# Side-chain changes in a minibinder against the copper chaperone PCu(A)C

The target was the copper chaperone PCu(A)C from *Brevundimonas*.

Target sequence: MFKRALTLTASLAMLAASPAIAEEPASAGPLDLTRRIVASSGAAGEDSAGYVRIRNGSPVADELVGVSCACAERVEFHRINRGPDGVSMDADPIWIVPGRGTLEVRPGSDLHFMLIRFDPTEAAAGQVRLTFRFRDAGAVEADFALTGDSRAAWAAFD

Starting binder sequence: GLSPDEIELIIELYRALARHARRRAAGLTGAAAERDRRDDRELAFYLRVNFGITVETARRIFLANQ

The two are predicted to dock like this:
């Protein structure tokens, strides 16, 4: 024992701690769905956004063809196009999960799901269940954590 | 904090909103005006859910980076 027993650092560490978010596994064949979050709107009937990372262990690309949730009237895929002529919106992009690659739908990127008329009362234990439908891998249900701060929640995943 | 790339995106989003406001002031009506209004709602939504900011705050960021 060679250092002074000063306890001040322990108090500051307790206030500063920001643990990584742990997730239950969610897979559709070779596809792994991670960093699963839905923005909390706080009011039923307002639209909200969802985010996810999808890794593909297969050499063959797959296509995300639909998403649904009891928590929303429908789920739309949205993309912001940035070009030399400015920003435009694309409401119906085709989302490809590249072979041996990743589709990353993260806060602040050009992609998100829009949950139309989102109902947060459908949540259980702070999560909502979404169904993802892939052309080749099929359907998978996955639990998405509600968050009041999508950028902070995304950064907290390992 | 916002990264430089995030600030640049916010500026671009606000620039689109400002363009639509100028088109309205110039008398745009009909289907094109309805499209601009729909896009403005999506731009405001994007600012809120991705950055936690209002259009007003985006405007302030835009003006501060002229």
């Amino acid at each position: 024992m060679f250092k002074r027993a000063l306890t001040l650092t322990a108090s500051l560490a307790m206030l500063a701690a920001s643990p990584a978010i742990a997730e239950e596994p969610a897979s559709a064949g070779p596809l792994d769905l991670t960093r699963r979050i839905v923005a909390s709107s706080g009011a039923a009937g307002e639209d909200s956004a969802g985010y996810v990372r999808i890794r593909n262990g297969s050499p063959v690309a797959d296509e995300l063809v639909g998403v649904s949730c009891a928590c929303a009237e429908r789920v739309e895929f949205h993309r912001i196009n940035r070009g030399p002529d400015g920003v435009s919106m694309d409401a119906d992009p085709i989302w490809i999960v590249p072979g041996r690659g990743t589709l990353e739908v993260r806060p602040g990127s050009d992609l998100h799901f829009m949950l139309i008329r989102f109902d947060p009362t459908e949540a259980a234990a702070g999560q909502v269940r979404l169904t993802f439908r892939f052309r080749d891998a099929g359907a998978v249900e996955a639990d998405f954590a509600l968050t009041g701060d999508s950028r902070a929640a995304w950064a907290a995943f390992d | 904090g916002l990264s430089p790339d995030e600030i640049e995106l916010i500026i671009e989003l606000y620039r689109a909103l400002a363009r639509h406001a100028r088109r309205r002031a110039a008398g745009l009506t009909g289907a094109a005006a309805e499209r601009d209004r729909r896009d403005d709602r999506e731009l405001a939504f994007y600012l809120r859910v991705n950055f936690g900011i209002t259009v007003e705050t985006a405007r302030r960021i835009f003006l501060a980076n002229q």

Every structure and outcome described here was computed, and none rests on a binding measurement.

## Step 1. Glu8→Tyr and Phe45→Tyr

Relative to the starting design, the first baseline, Glu8→Tyr with Phe45→Tyr made the predicted interaction much weaker. Glu8, in the binder's first helix, had no stable contact, whereas Phe45, in the second, lay against target Asp47, Ser48, Ala49, His112 and Met114. This made position 45 the likelier cause, but the variant could not be placed reliably on the target.

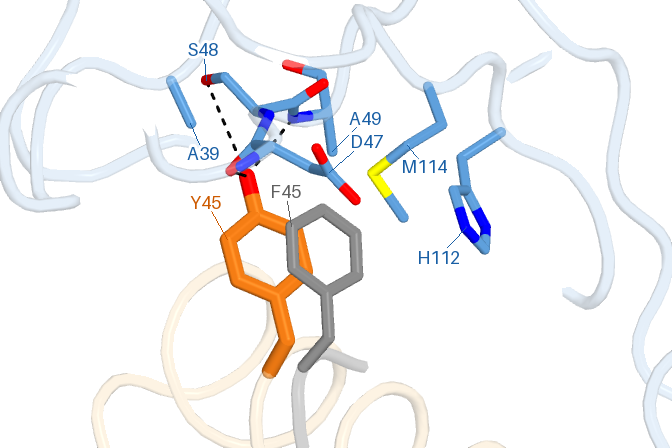
Binder Phe45→Tyr, with the old side chain in gray, the new in orange, and target residues including Ala49, His112 and Met114 in blue. Only one of the repeated predictions is pictured each time, with dashes for its possible hydrogen bonds; only those that persist from model to model count as bonds in the text.

## Step 2. Arg48→Lys and Phe51→Asn

Consider Arg48→Lys with Phe51→Asn, both in the second helix. Relative to the baseline, predicted affinity was lowered. Arg48 had hydrogen-bonded to the backbone of target Asp47, and Phe51 had rested on target Gly108 and Arg151. Losing the guanidinium group or the aromatic ring might have mattered, but no dependable model of the complex emerged.

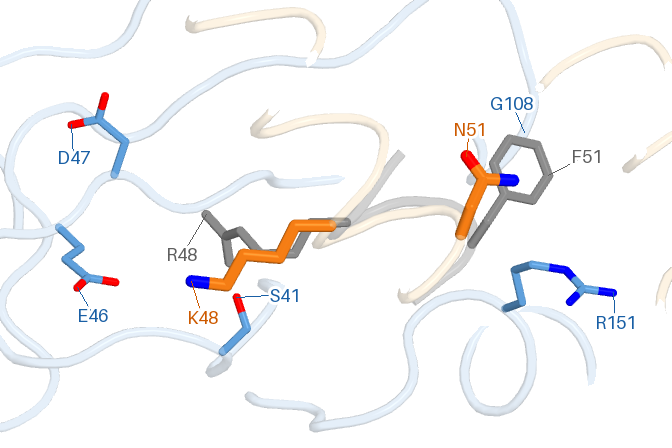
Binder Arg48→Lys and Phe51→Asn with target Asp47, Gly108 and Arg151.

## Step 3. Asn50→Asp

Asn50→Asp was predicted to make the design a tighter binder. In the second helix, Asn50 had touched target Pro107 and Gly108 and hydrogen-bonded to target Tyr51 and the Gly108 backbone. Aspartate kept these contacts and added packing and a hydrogen bond with target His112. A carboxylate of nearly the same shape probably suited the surrounding donors better than the amide. This variant became the baseline.

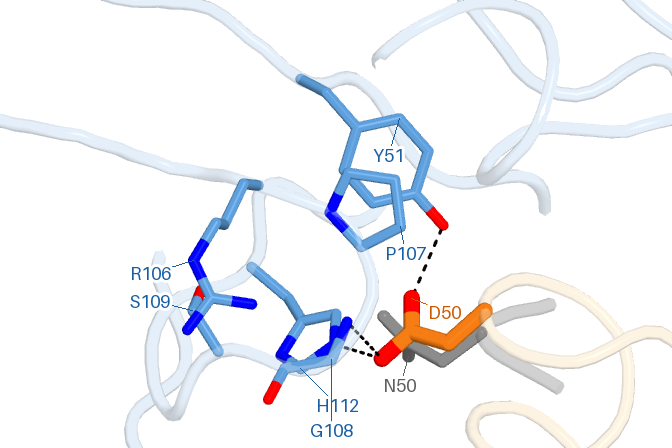
Binder Asn50→Asp with target Tyr51, Gly108 and His112.

## Step 4. Glu6→Asp and Asp50→Ser

As a variant of the baseline, Glu6→Asp with Asp50→Ser was a much weaker binder in the predictions. In the first helix, Asp6 preserved the salt bridge to target Arg151. Ser50 made only a backbone hydrogen bond to that arginine, suggesting that serine was too short to replace the aspartate's bonds.

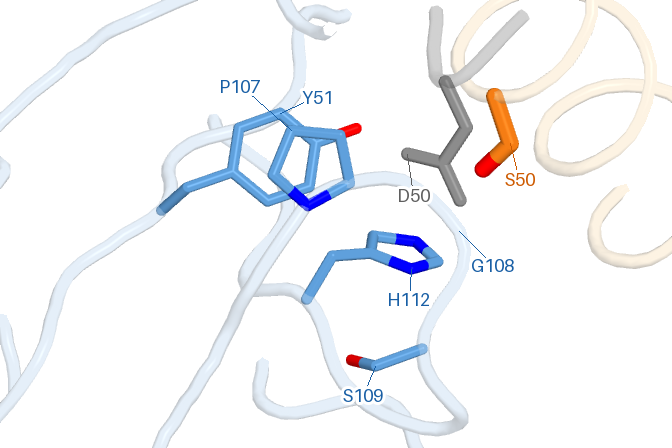
Binder Asp50→Ser with target Tyr51, Gly108 and His112.

## Step 5. Asp50→Gln

Asp50→Gln seemed to diminish predicted affinity sharply. Glutamine is neutral and one carbon longer, so it may have fitted poorly between target Tyr51 and Gly108. The modelled complex was too uncertain to confirm this.

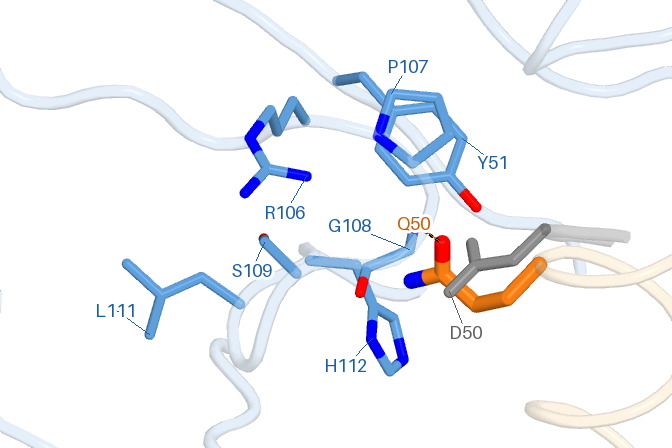
Binder Asp50→Gln with target Tyr51, Pro107 and Gly108.

## Step 6. Arg41→Tyr and Val49→Tyr

Relative to the baseline, Arg41→Tyr with Val49→Tyr made the computed interaction stronger. Both lay in the second helix. Arg41 had lacked a consistent partner, but Tyr41 hydrogen-bonded to target Asp47 and leaned on Met114. Tyr49 kept the valine's contacts, including target Ala39 and Ala49, while reaching target Ser40 and bonding to the Ser41 backbone. Either tyrosine could have helped by combining a broad ring with a hydroxyl, and both entered the baseline.

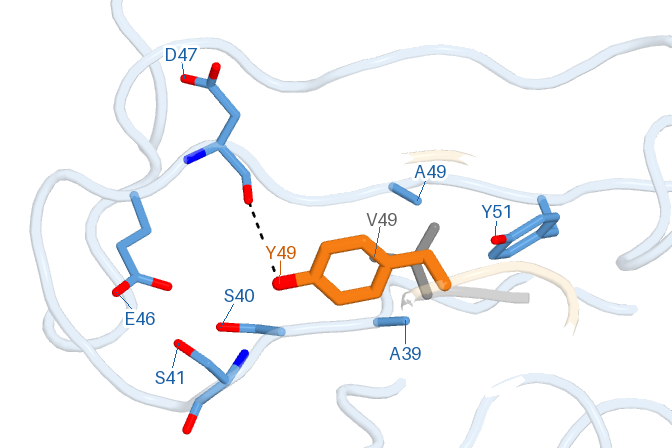
Binder Val49→Tyr with target Ala39, Ser40, Ser41 and Ala49.

## Step 7. Asp50→Val

Consider Asp50→Val. Modelled affinity fell far below that of the baseline. Valine touched only target Pro107, giving up the hydrogen bonds to target Tyr51, Gly108 and Arg151. A branched hydrocarbon apparently could not satisfy this polar site.

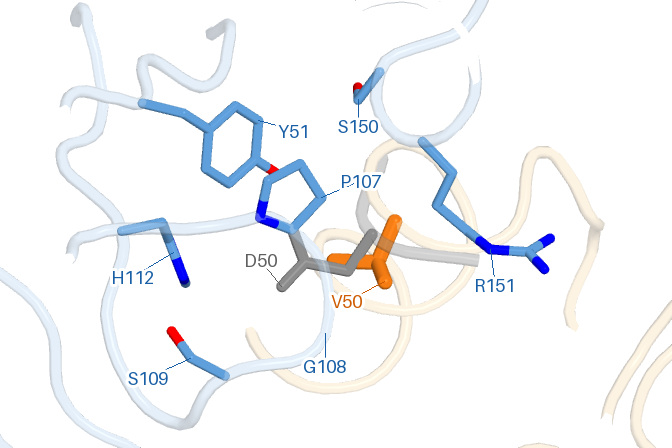
Binder Asp50→Val with target Tyr51, Pro107 and Arg151.

## Step 8. Phe45→Gln

Phe45→Gln was expected to make the design a looser binder than the baseline. Of the target patch that the ring had covered, glutamine reached only Met114. A flexible polar chain was probably a poor substitute for a flat, nonpolar surface.

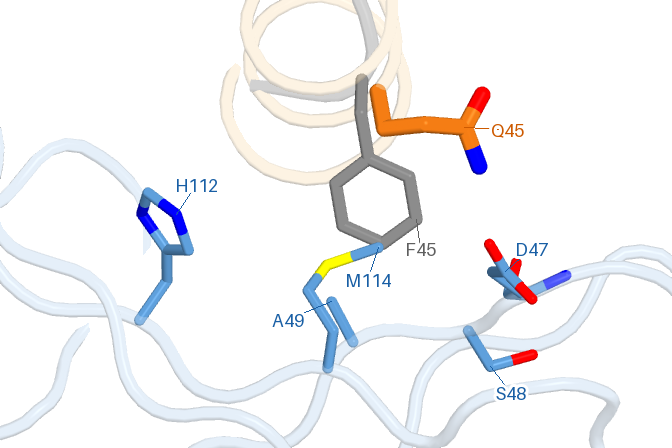
Binder Phe45→Gln with target Ala49, His112 and Met114.

## Step 9. Glu6→Tyr

As a variant of the baseline, Glu6→Tyr was predicted to bind about equally well. It exchanged the salt bridge to target Arg151 for packing against target Gly108 and Trp154. The gain and loss may have cancelled, and the change was not kept.

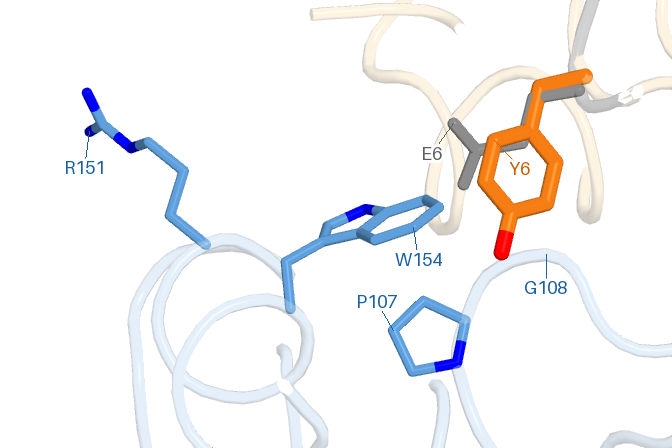
Binder Glu6→Tyr with target Gly108, Arg151 and Trp154.

## Step 10. Ala16→Thr and Asp50→Met

Ala16→Thr with Asp50→Met appeared to diminish computed affinity greatly. In the first helix, Thr16 bonded to the backbone of target Val87, a residue that alanine had only grazed. Met50 packed broadly against target Tyr51, Pro107 to Ser109 and His112, but lacked the aspartate's side-chain hydrogen bonds. The added contacts presumably could not repay that loss.

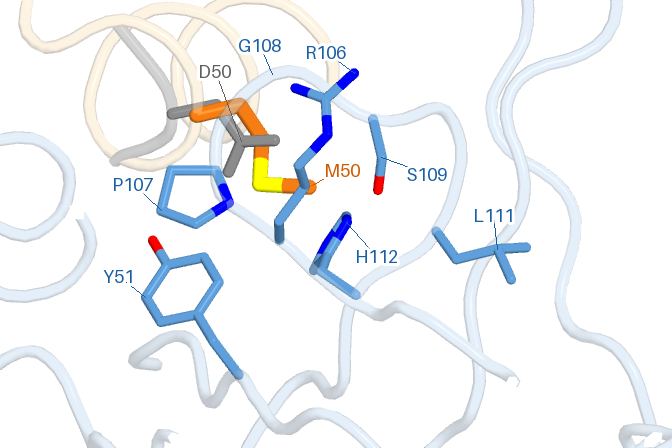
Binder Asp50→Met with target Tyr51, Gly108 and His112.

## Step 11. Leu9→Arg

Relative to the baseline, Leu9→Arg made the predicted interaction neither clearly stronger nor weaker. Leu9, in the first helix, had lain against target Arg82. Arginine formed a salt bridge with target Asp110 and bonded to the target backbone at Gly108 and Ser109, but brought a like charge near Arg82. Repulsion may have offset the new bonds, and leucine stayed.

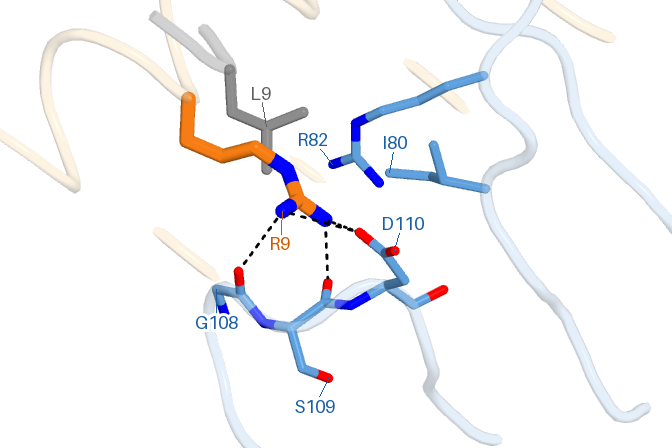
Binder Leu9→Arg with target Arg82, Ser109 and Asp110.

## Step 12. Phe45→Tyr

Consider Phe45→Tyr, this time alone. Predicted affinity was greatly lowered. The ring kept its neighbours, and the tyrosine added hydrogen bonds to the target backbone at Ser48, Ala49 and Phe113, so its own contacts did not explain the result. Fitting the hydroxyl may have shifted the helix, since binder Tyr49 lost touch with target Ser40 and binder Asp50 with target Arg151.

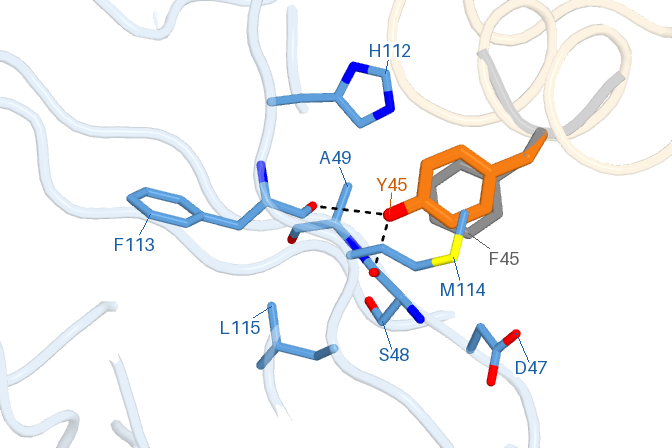
Binder Phe45→Tyr with target Ser48, Ala49 and Phe113.

## Step 13. Arg48→Lys and Asp50→Gln

Arg48→Lys with Asp50→Gln was modelled as a far looser binder than the baseline. Lysine lost the salt bridge that Arg48 now made with target Glu46. Gln50 still bonded to target Tyr51, but engaged the target backbone at Ser109 and Leu111 instead of Gly108. Given step 5, the longer side chain at position 50 could have been enough to cause the loss.

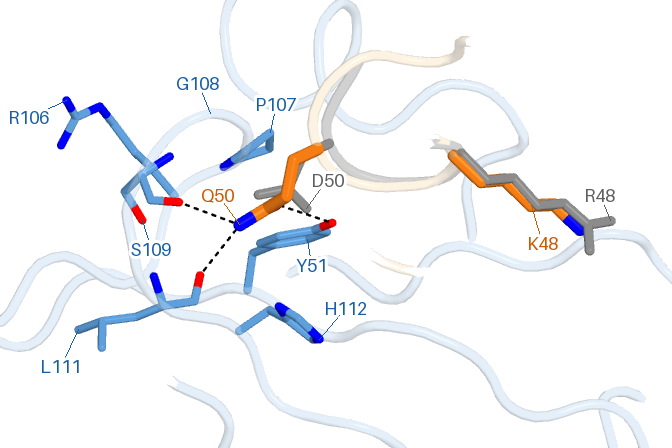
Binder Asp50→Gln and Arg48→Lys with target Tyr51, Ser109 and Leu111.

## Step 14. Ala16→Tyr

As a variant of the baseline, Ala16→Tyr was computed to be about as effective a binder. Where alanine had scarcely reached target Val87, tyrosine covered target Gly86 and Val87 and bonded to the Gly83 backbone. This glycine-rich loop was perhaps too flexible to reward the extra contact, and alanine remained.

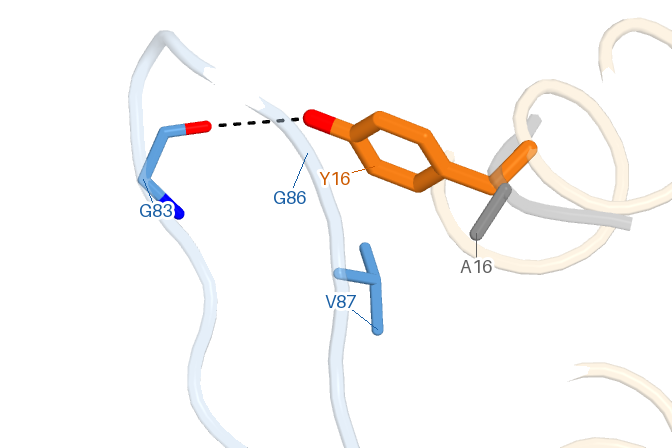
Binder Ala16→Tyr with target Gly83, Gly86 and Val87.

## Step 15. Asp39→Gln

Asp39→Gln seemed to enhance predicted affinity. In the binder's second helix, Asp39 had simply rested on target Met89. Glutamine lay against target Ser88 and hydrogen-bonded to the Met89 backbone, probably helped by its greater reach and an amide that can both donate and accept. Elsewhere, binder Glu6 and Glu12 gained salt bridges to target Arg106 and Arg82, respectively, while binder Arg48 lost its bridge. This variant became the baseline.

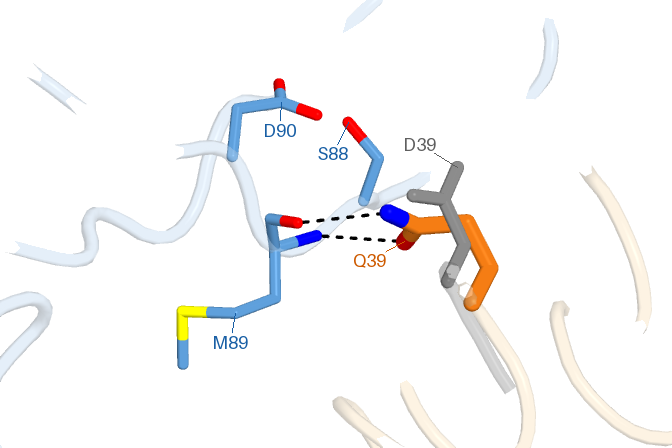
Binder Asp39→Gln with target Ser88, Met89 and Asp90.

## Step 16. Gln39→Tyr

Relative to the baseline, Gln39→Tyr made the modelled interaction much weaker. Tyrosine only brushed target Met89, losing both the backbone bond and the contact with target Ser88. Binder Leu43 also left Ser88, suggesting that the bulky ring disturbed the fit along this strand.

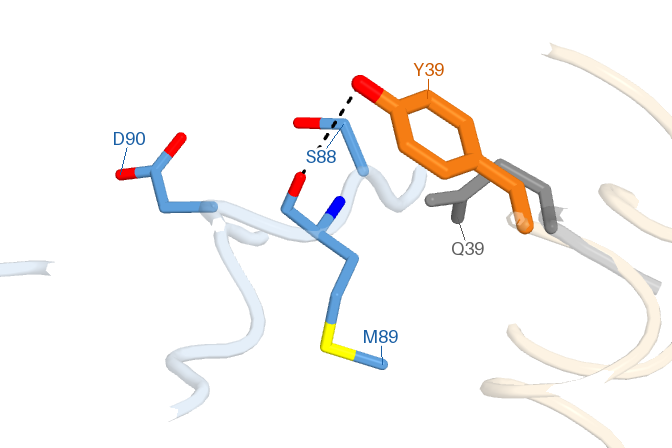
Binder Gln39→Tyr with target Ser88, Met89 and Asp90.

## What the target wants from a binder

The best design came from step 15 and carried Asp39→Gln, Arg41→Tyr, Val49→Tyr and Asn50→Asp. Its interface was modelled with confidence, and its predicted binding was far better than that of the start.

Final binder sequence: GLSPDEIELIIELYRALARHARRRAAGLTGAAAERDRRQDYELAFYLRYDFGITVETARRIFLANQ

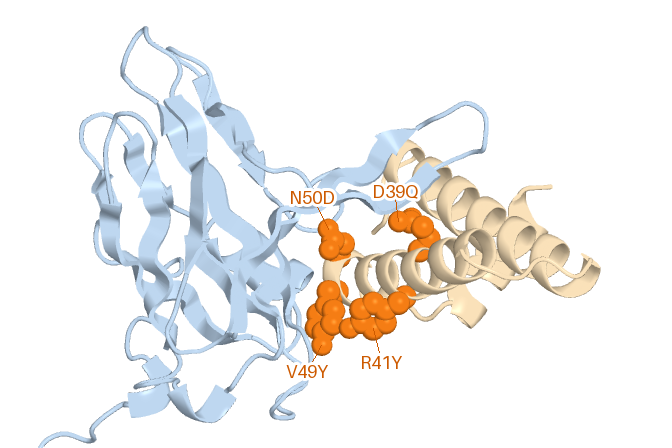
The final complex, with the target in pale blue, the binder in pale orange and side chains that differ from the start as orange spheres.

The predictions favored an interface carried mainly by the binder's second helix. Position 50 called for a short polar side chain able to bond to both target Tyr51 and the Gly108 backbone. Aspartate surpassed asparagine, whereas valine and glutamine fared badly, as did the paired changes containing serine or methionine. Position 45 favored phenylalanine over glutamine and even over tyrosine. At position 39, glutamine reaching the backbone of target Met89 outperformed aspartate and tyrosine. Tyrosines at 41 and 49 were favored as a pair, their separate contributions unknown.

The first helix appeared more tolerant, since single changes at positions 6, 9 and 16 made new contacts with little predicted effect. The predictions thus argued against adding bulk or hydrogen bonds for their own sake, and for matching side-chain length and polarity closely at binder positions 39, 45 and 50.